# Reading an antibody interface, one round at a time

The target is a peptidase S74 domain-containing protein from Aeromonas, possibly a single domain of it: MKTLPKDIKMANFFALPLARSMDGAIGDVVDRNGVSVFYVQDSKNFLGKTGAEKVELRNQYAEAAAIAVNAYDDMSARIEQLTAEIAELKAKLAEKQ

The starting antibody Fv, numbered sequentially along its heavy (H:) and light (L:) chains, is: VH: QVQLVQSGAEVKKPGSSVKVSCKASGGSINDFVLSWVRQAPGQGLEWMGWIDPVRGTTNYAQKFQGRVIITADESSNTAYMELNSLKSEDTAVYYCAKLKLIVDNNRYATYTRVFDIWGQGTMVTVSS VL: DIVLTQTPLSLPVSLGDQASISCRSSQSLLHSNGNNYLHWYLQKPGQSPKLLIYKASNRFSGVPDRFSGSGSGTDFTLKISRVEAEDLGVYFCSQDIPGGSITFGAGTKLELK

A model of the two together, with the target as the first chain:
Amino acid sequence: MKTLPKDIKMANFFALPLARSMDGAIGDVVDRNGVSVFYVQDSKNFLGKTGAEKVELRNQYAEAAAIAVNAYDDMSARIEQLTAEIAELKAKLAEKQ
Amino acid sequence: QVQLVQSGAEVKKPGSSVKVSCKASGGSINDFVLSWVRQAPGQGLEWMGWIDPVRGTTNYAQKFQGRVIITADESSNTAYMELNSLKSEDTAVYYCAKLKLIVDNNRYATYTRVFDIWGQGTMVTVSS
Amino acid sequence: DIVLTQTPLSLPVSLGDQASISCRSSQSLLHSNGNNYLHWYLQKPGQSPKLLIYKASNRFSGVPDRFSGSGSGTDFTLKISRVEAEDLGVYFCSQDIPGGSITFGAGTKLELK
Repeated sequence: MKTLPKDIKMANFFALPLARSMDGAIGDVVDRNGVSVFYVQDSKNFLGKTGAEKVELRNQYAEAAAIAVNAYDDMSARIEQLTAEIAELKAKLAEKQ
Repeated sequence: QVQLVQSGAEVKKPGSSVKVSCKASGGSINDFVLSWVRQAPGQGLEWMGWIDPVRGTTNYAQKFQGRVIITADESSNTAYMELNSLKSEDTAVYYCAKLKLIVDNNRYATYTRVFDIWGQGTMVTVSS
Repeated sequence: DIVLTQTPLSLPVSLGDQASISCRSSQSLLHSNGNNYLHWYLQKPGQSPKLLIYKASNRFSGVPDRFSGSGSGTDFTLKISRVEAEDLGVYFCSQDIPGGSITFGAGTKLELK
């Protein structure tokens, strides 16, 4: 049995922030140093789309992925913070009994 | 932090070629897009091109297309710029520079491309 | 390619003066996303260029607040409110409009009278 690391941080895997490439590379995601890190490929999930529709979708997916990766560490830290606050408040409520 | 150290000054004759090296330390040459920019004496800066080491692709300024070759060698952690068919107007200081993206708006994932780390420059003199 | 024209080419000043440097672009640098893709670098004597201002008006990290950038479209200005000795050197504007090559202005030399 193998457990995942408790502390997954996007900053350990990527040179953040990521961005959708603006230099004509369709569906490409680049890091803060301009290097391509992954891309949204053309696939059967786009079957029936025009060439223009595929370009737009691949770029939209790339942008969405970059936004999600960029937000992950901050959101994860905020969730941990709020979880600890909830536990503290629960302990204080238990004391009043 | 990445540092870029370039090869020494060179004196070349017209019609020959020069190959300038740019060695990275504090990081891998494969971790960033690397650009070459030159500056003729008393003149402004001129972008020559860059290399995306992950895709292995290059993008050259139109003025240098056909004369410039930019490469990167992971094993030596070094990038190279080769300029062929040298002319006296190619006399300049040649800089390697690391690309940085500045993302100012998370909602749009938009960015600007700037050069945040520069090598010390390599003087190349082309004379008869 | 997009041509950047800087004026003046040489700007003599006394320490403590306000300085103003202009950059004019042959094409608009205002992208449909609302950003102006115009940047300013300073190259001090014997040094590599260093970024001062990105996207017309944003100071890069560590840049003193006496530097300010303004402008939009084709006309841009860099101002230094009180010139100090470490501000002397050559100032370059640069553009990186998406999808195009990167170009630089010819430079403005800020020097003592």

All structures and binding changes here are computed predictions, not measurements.

## Round 1

H:R55 forms a salt bridge with target D28 and rests against S36, while H:R113 grazes target D23. Is the H:R55Y, H:R113Q variant predicted to bind more tightly or more loosely?

More loosely, and the model cannot place it reliably. Both substitutions remove positive charge near an aspartate, which may explain the loss.

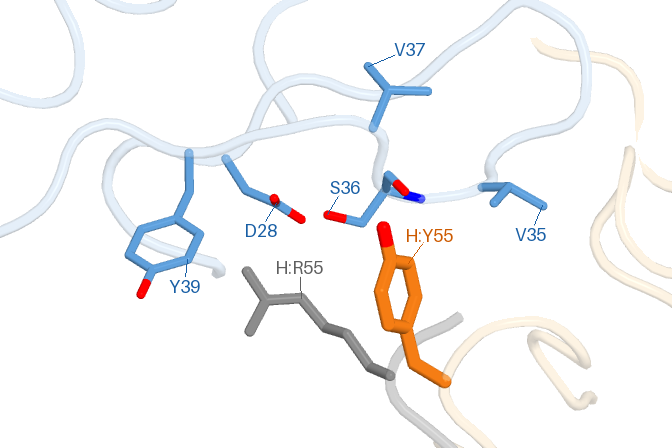
H:R55Y overlaid on the parent pose near target D28 and S36, with the old side chain gray, the new one orange and target residues blue. Here and below, any dashes link polar atoms that lie close in one sampled model; only those that persist from model to model count as bonds in the text.

## Round 2

H:K100, in CDR-H3, only brushes target R32. Is predicted binding better after H:K100Y?

Better, yes. The tyrosine lies against R32 and hydrogen-bonds to it, and H:A109 gains contact with target R20. A neutral ring probably suits an arginine neighbor better than another positive charge does. This variant becomes the parent sequence.

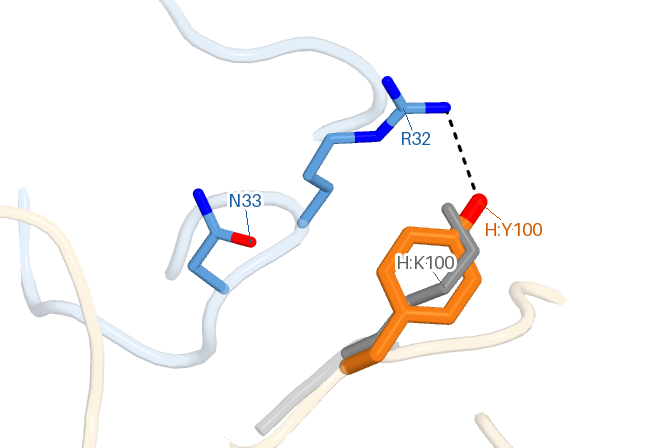
H:K100Y beside target R32 and N33.

## Round 3

H:D52 hydrogen-bonds to the backbone of target S36, and L:P98 sits against target M22. True or false: H:D52L with L:P98F would favor binding in the model?

False; it strongly disfavors it, leaving no dependable pose. Leucine's side chain cannot make that hydrogen bond, and phenylalanine may crowd M22. Either could be responsible.

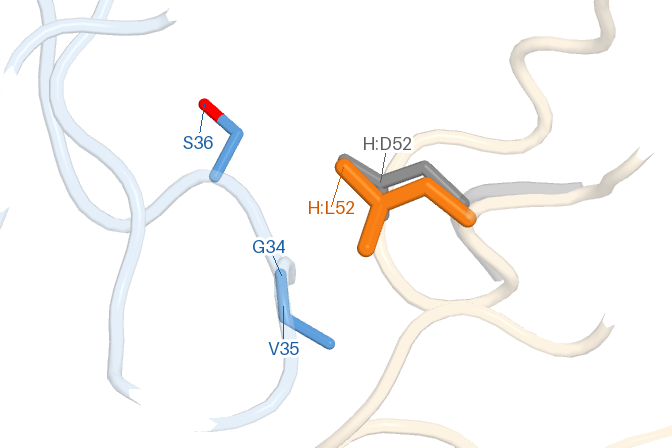
H:D52L overlaid on the parent pose by target G34, V35 and S36.

## Round 4

H:T110 touches target M22. H:Y111 lies across target A19, S21 and M22 and hydrogen-bonds to the M22 backbone. Do H:T110K and H:Y111F tighten or loosen predicted binding?

They loosen it greatly, and the pose becomes uncertain. Losing the tyrosine hydroxyl may matter, as may putting a charge beside methionine.

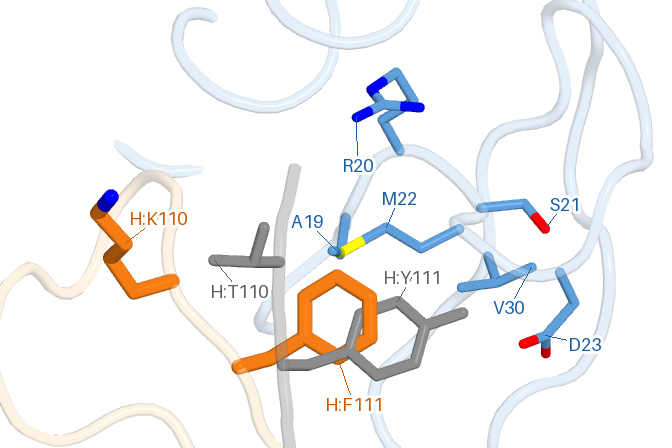
H:Y111F and H:T110K along the target loop from A19 to D23.

## Round 5

H:V54 contacts target V35, and H:Y111 covers the loop around target M22. Is computed binding better after H:V54T and H:Y111R?

No, it is far worse, again without a trustworthy pose. Both substitutions make a contact residue more polar. Suspicion falls on losing H:Y111 for a second time, though it never changes alone.

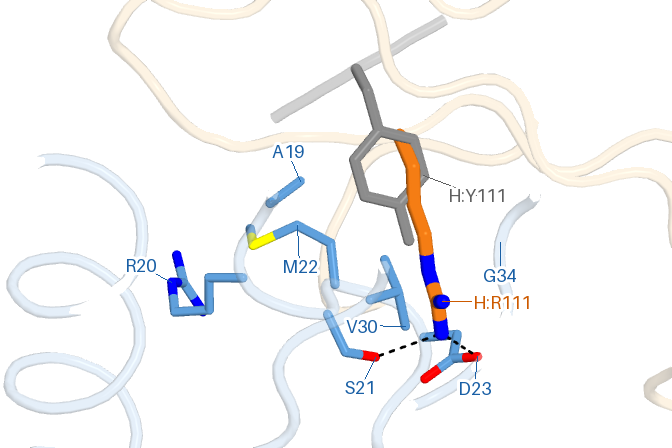
H:Y111R near target A19, S21 and M22.

## Round 6

H:N59 has no lasting contact with the target, and H:Y108 just reaches target I67. True or false: H:N59L with H:Y108E is expected to favor binding?

False; it makes little difference. The leucine finds no steady partner and the glutamate only skims target E63, so both positions seem peripheral. The parent sequence stays.

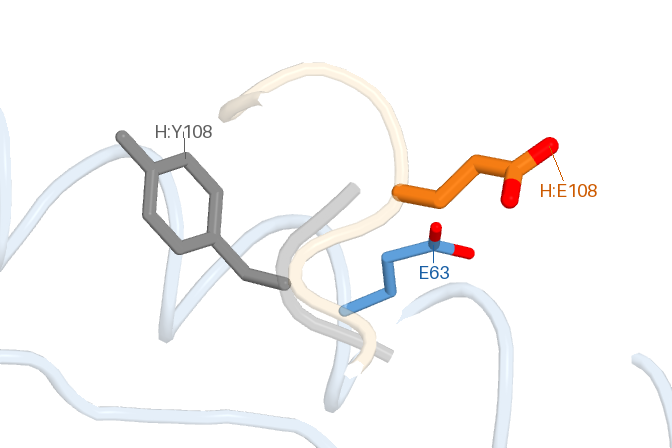
H:Y108E near target E63, with the old binder overlaid on the new pose.

## Round 7

H:N106 makes no steady target contact, while H:R113 forms a salt bridge with target D23 in the current parent sequence. Is the H:N106K, H:R113K variant modelled as a tighter or a looser binder?

Tighter. H:K113 keeps the salt bridge and nestles against D23, which gains a hydrogen bond from the L:G99 backbone. H:K106 has no steady partner. A better fit around D23 is plausible, but the credit cannot be divided. Both substitutions carry forward.

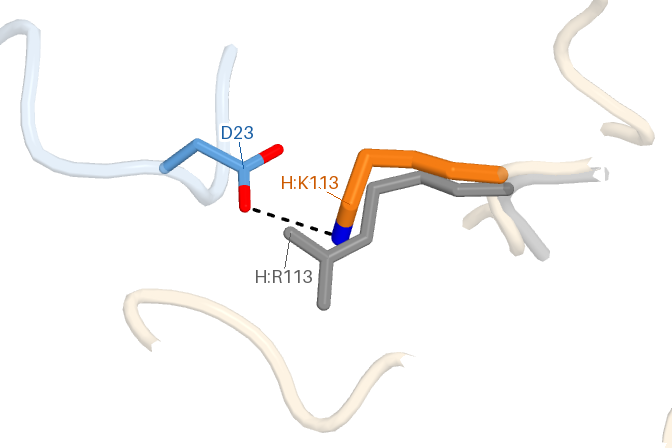
H:R113K beside target D23.

## Round 8

H:Y100 leans on and hydrogen-bonds to target R32. H:L101 touches target R32 and G34 and pairs backbone to backbone with R32. Does predicted binding improve after H:Y100R and H:L101M?

No, it gets worse. Methionine preserves the leucine's contacts, but arginine only grazes R32 and N33. The lost tyrosine interactions and a renewed positive charge beside R32 are the likelier cause, consistent with round 2.

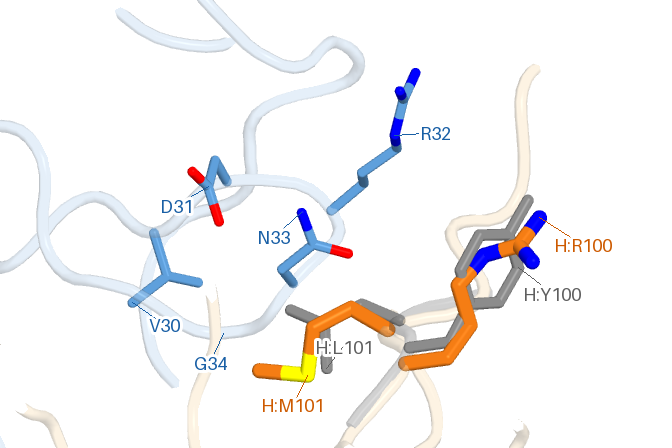
H:L101M and H:Y100R by the target stretch from V30 to G34.

## Round 9

H:Y108 has only a glancing contact with target I67. True or false: H:Y108F would favor computed binding?

False; it is essentially unaffected. Phenylalanine brushes I67 in the same way, suggesting that the hydroxyl contributes little. The tyrosine stays.

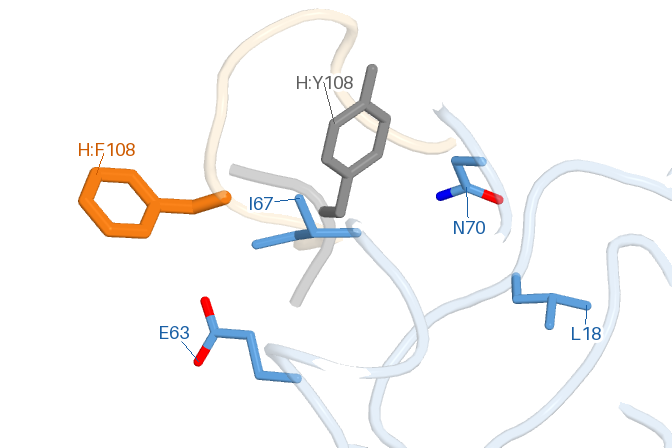
H:Y108F near target L18, E63, I67 and N70.

## Round 10

H:R107 has no consistent target contact, and H:A109 rests against target R20 and E63. Do H:R107Y and H:A109P give tighter or looser predicted binding?

Tighter. On the target helix, H:Y107 lies against A71 and hydrogen-bonds to D74, while H:P109 meets I67 along with loop residue A19. H:K106 also gains a salt bridge with D74. Proline may stiffen CDR-H3 while tyrosine anchors it, though neither is tested alone. The pair joins the parent sequence.

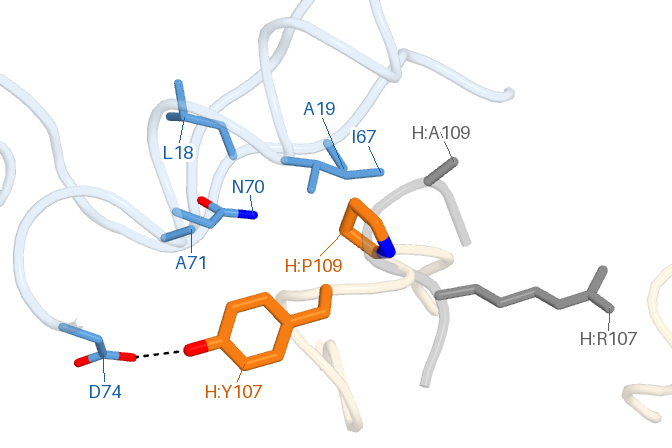
H:A109P and H:R107Y near target A19, I67, A71 and D74, with the old binder overlaid on the new pose.

## Round 11

H:V33, in CDR-H1, makes a backbone-to-backbone hydrogen bond with target N33 and contacts G34 and V35. Is modelled binding better after H:V33P?

No, it is much worse. Proline still touches G34 and V35, but the hydrogen bond disappears. Proline has no backbone NH to donate, which probably explains the drop.

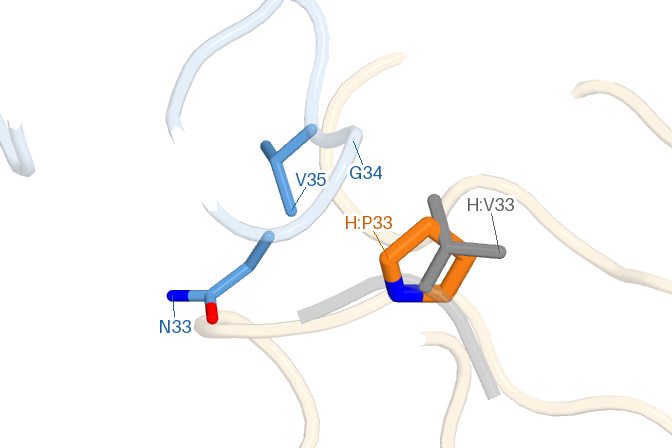
H:V33P against target N33, G34 and V35.

## Round 12

H:L101 sits against target R32 and G34, with its backbone bonded to that of R32. True or false: H:L101E is predicted to favor binding?

False; it heavily disfavors binding, and no reliable pose emerges. Despite the nearby arginine, this site appears to need a nonpolar side chain, perhaps because burying a carboxylate is costly.

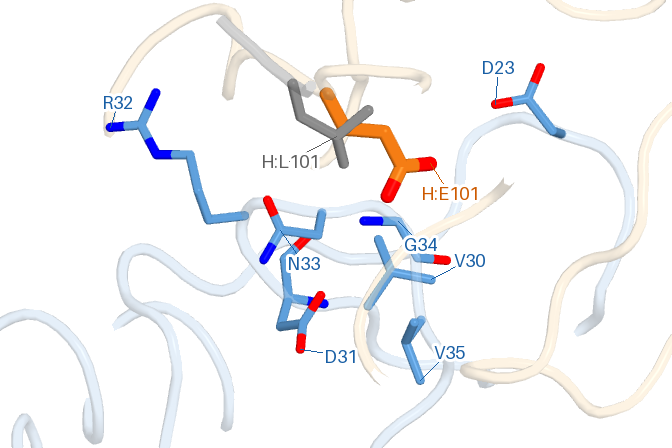
H:L101E overlaid on the parent pose near target V30, R32 and G34.

## Round 13

H:K106 now lies along target N70, hydrogen-bonds to it through the backbone and forms a salt bridge with target D74. Is the H:K106N reversion expected to bind more tightly or more loosely?

More loosely. Asparagine keeps the backbone bond but loses the packing and the salt bridge. In this setting, lysine's reach and charge both seem useful.

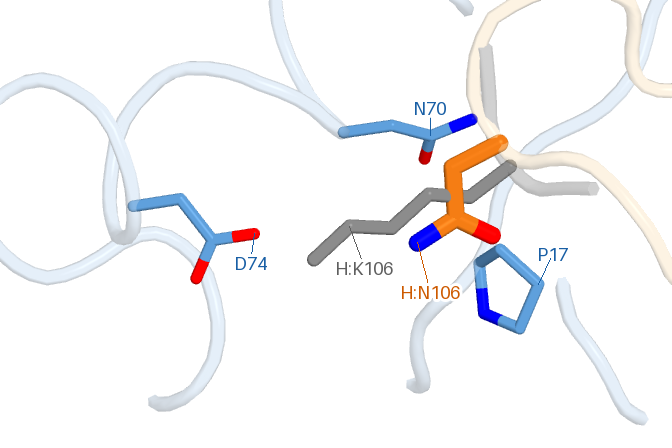
H:K106N near target P17, N70 and D74.

## Round 14

H:L101 contacts target R32 and G34, while H:Y107 touches target A71 and hydrogen-bonds to D74. Is predicted binding better after H:L101F and H:Y107G?

No, it is far worse. Phenylalanine keeps the leucine's contacts and, like H:Y111, now reaches target V30. Glycine merely skims I67, and H:K106 loses its hold on N70 and D74. Release of the helix looks the likelier cause, though the bulkier phenylalanine may contribute.

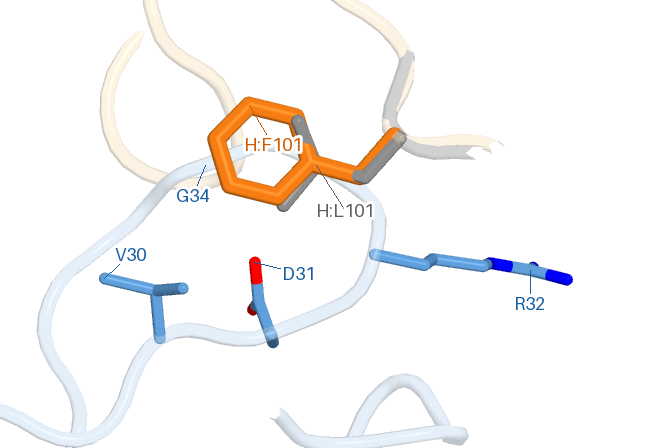
H:L101F near target V30, R32 and G34.

## Round 15

H:L99 lightly touches target N33 and G34, and L:Y37 grazes target M22. True or false: H:L99I with L:Y37H would favor binding in the model?

False; it stays about level. Isoleucine brushes N33, histidine has no steady contact, and H:W50 picks up target D23. These marginal shifts seem to matter little, and the parent sequence stays.

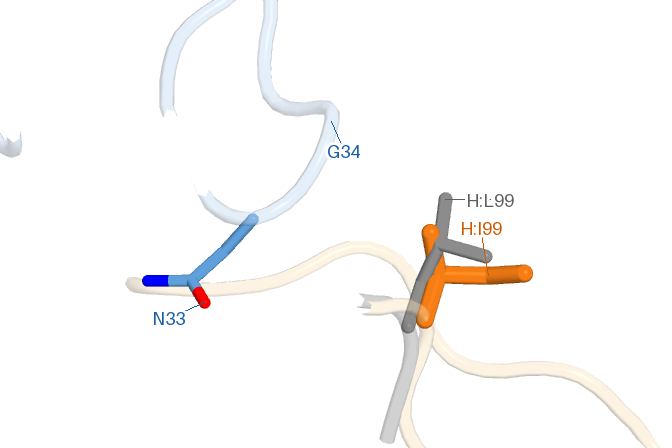
H:L99I beside target N33 and G34.

## What this target wants

The best design comes from round 10 and carries H:K100Y, H:N106K, H:R107Y, H:A109P and H:R113K. It is predicted to bind far better than the start, with moderate confidence in the modelled interface.

Its sequence is: VH: QVQLVQSGAEVKKPGSSVKVSCKASGGSINDFVLSWVRQAPGQGLEWMGWIDPVRGTTNYAQKFQGRVIITADESSNTAYMELNSLKSEDTAVYYCAKLYLIVDNKYYPTYTKVFDIWGQGTMVTVSS VL: DIVLTQTPLSLPVSLGDQASISCRSSQSLLHSNGNNYLHWYLQKPGQSPKLLIYKASNRFSGVPDRFSGSGSGTDFTLKISRVEAEDLGVYFCSQDIPGGSITFGAGTKLELK

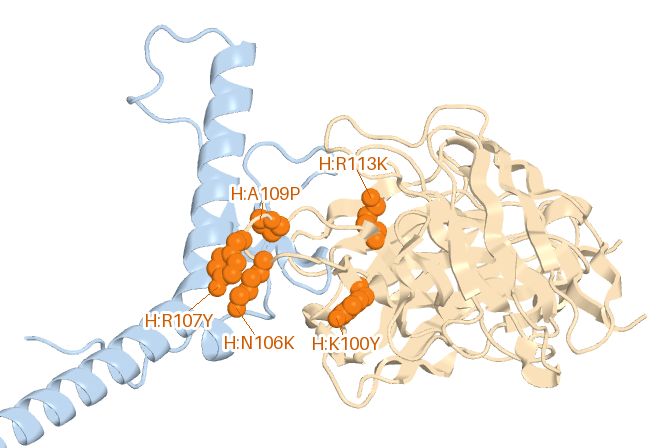
The final complex, with the target pale blue, the binder pale orange and the substituted side chains as orange spheres.

Around target R32 to V35, the predictions favor backbone hydrogen bonds from H:V33 and H:L101, a nonpolar side chain at H:101 and a tyrosine at H:100. On the target helix, they favor H:K106 and H:Y107 engaging D74, with a compact H:P109 against I67.

With evidence only from paired substitutions, they also favor keeping H:Y111 over the target's M22 loop, H:D52 at the S36 backbone, and positive charges at H:55 and H:113 facing D28 and D23. H:59, H:99, H:108 and L:37 appear tolerant of the changes tried.

The predictions argue against proline at H:33, glutamate at H:101, positive charge at H:100 and removing the side chains that hold target D74.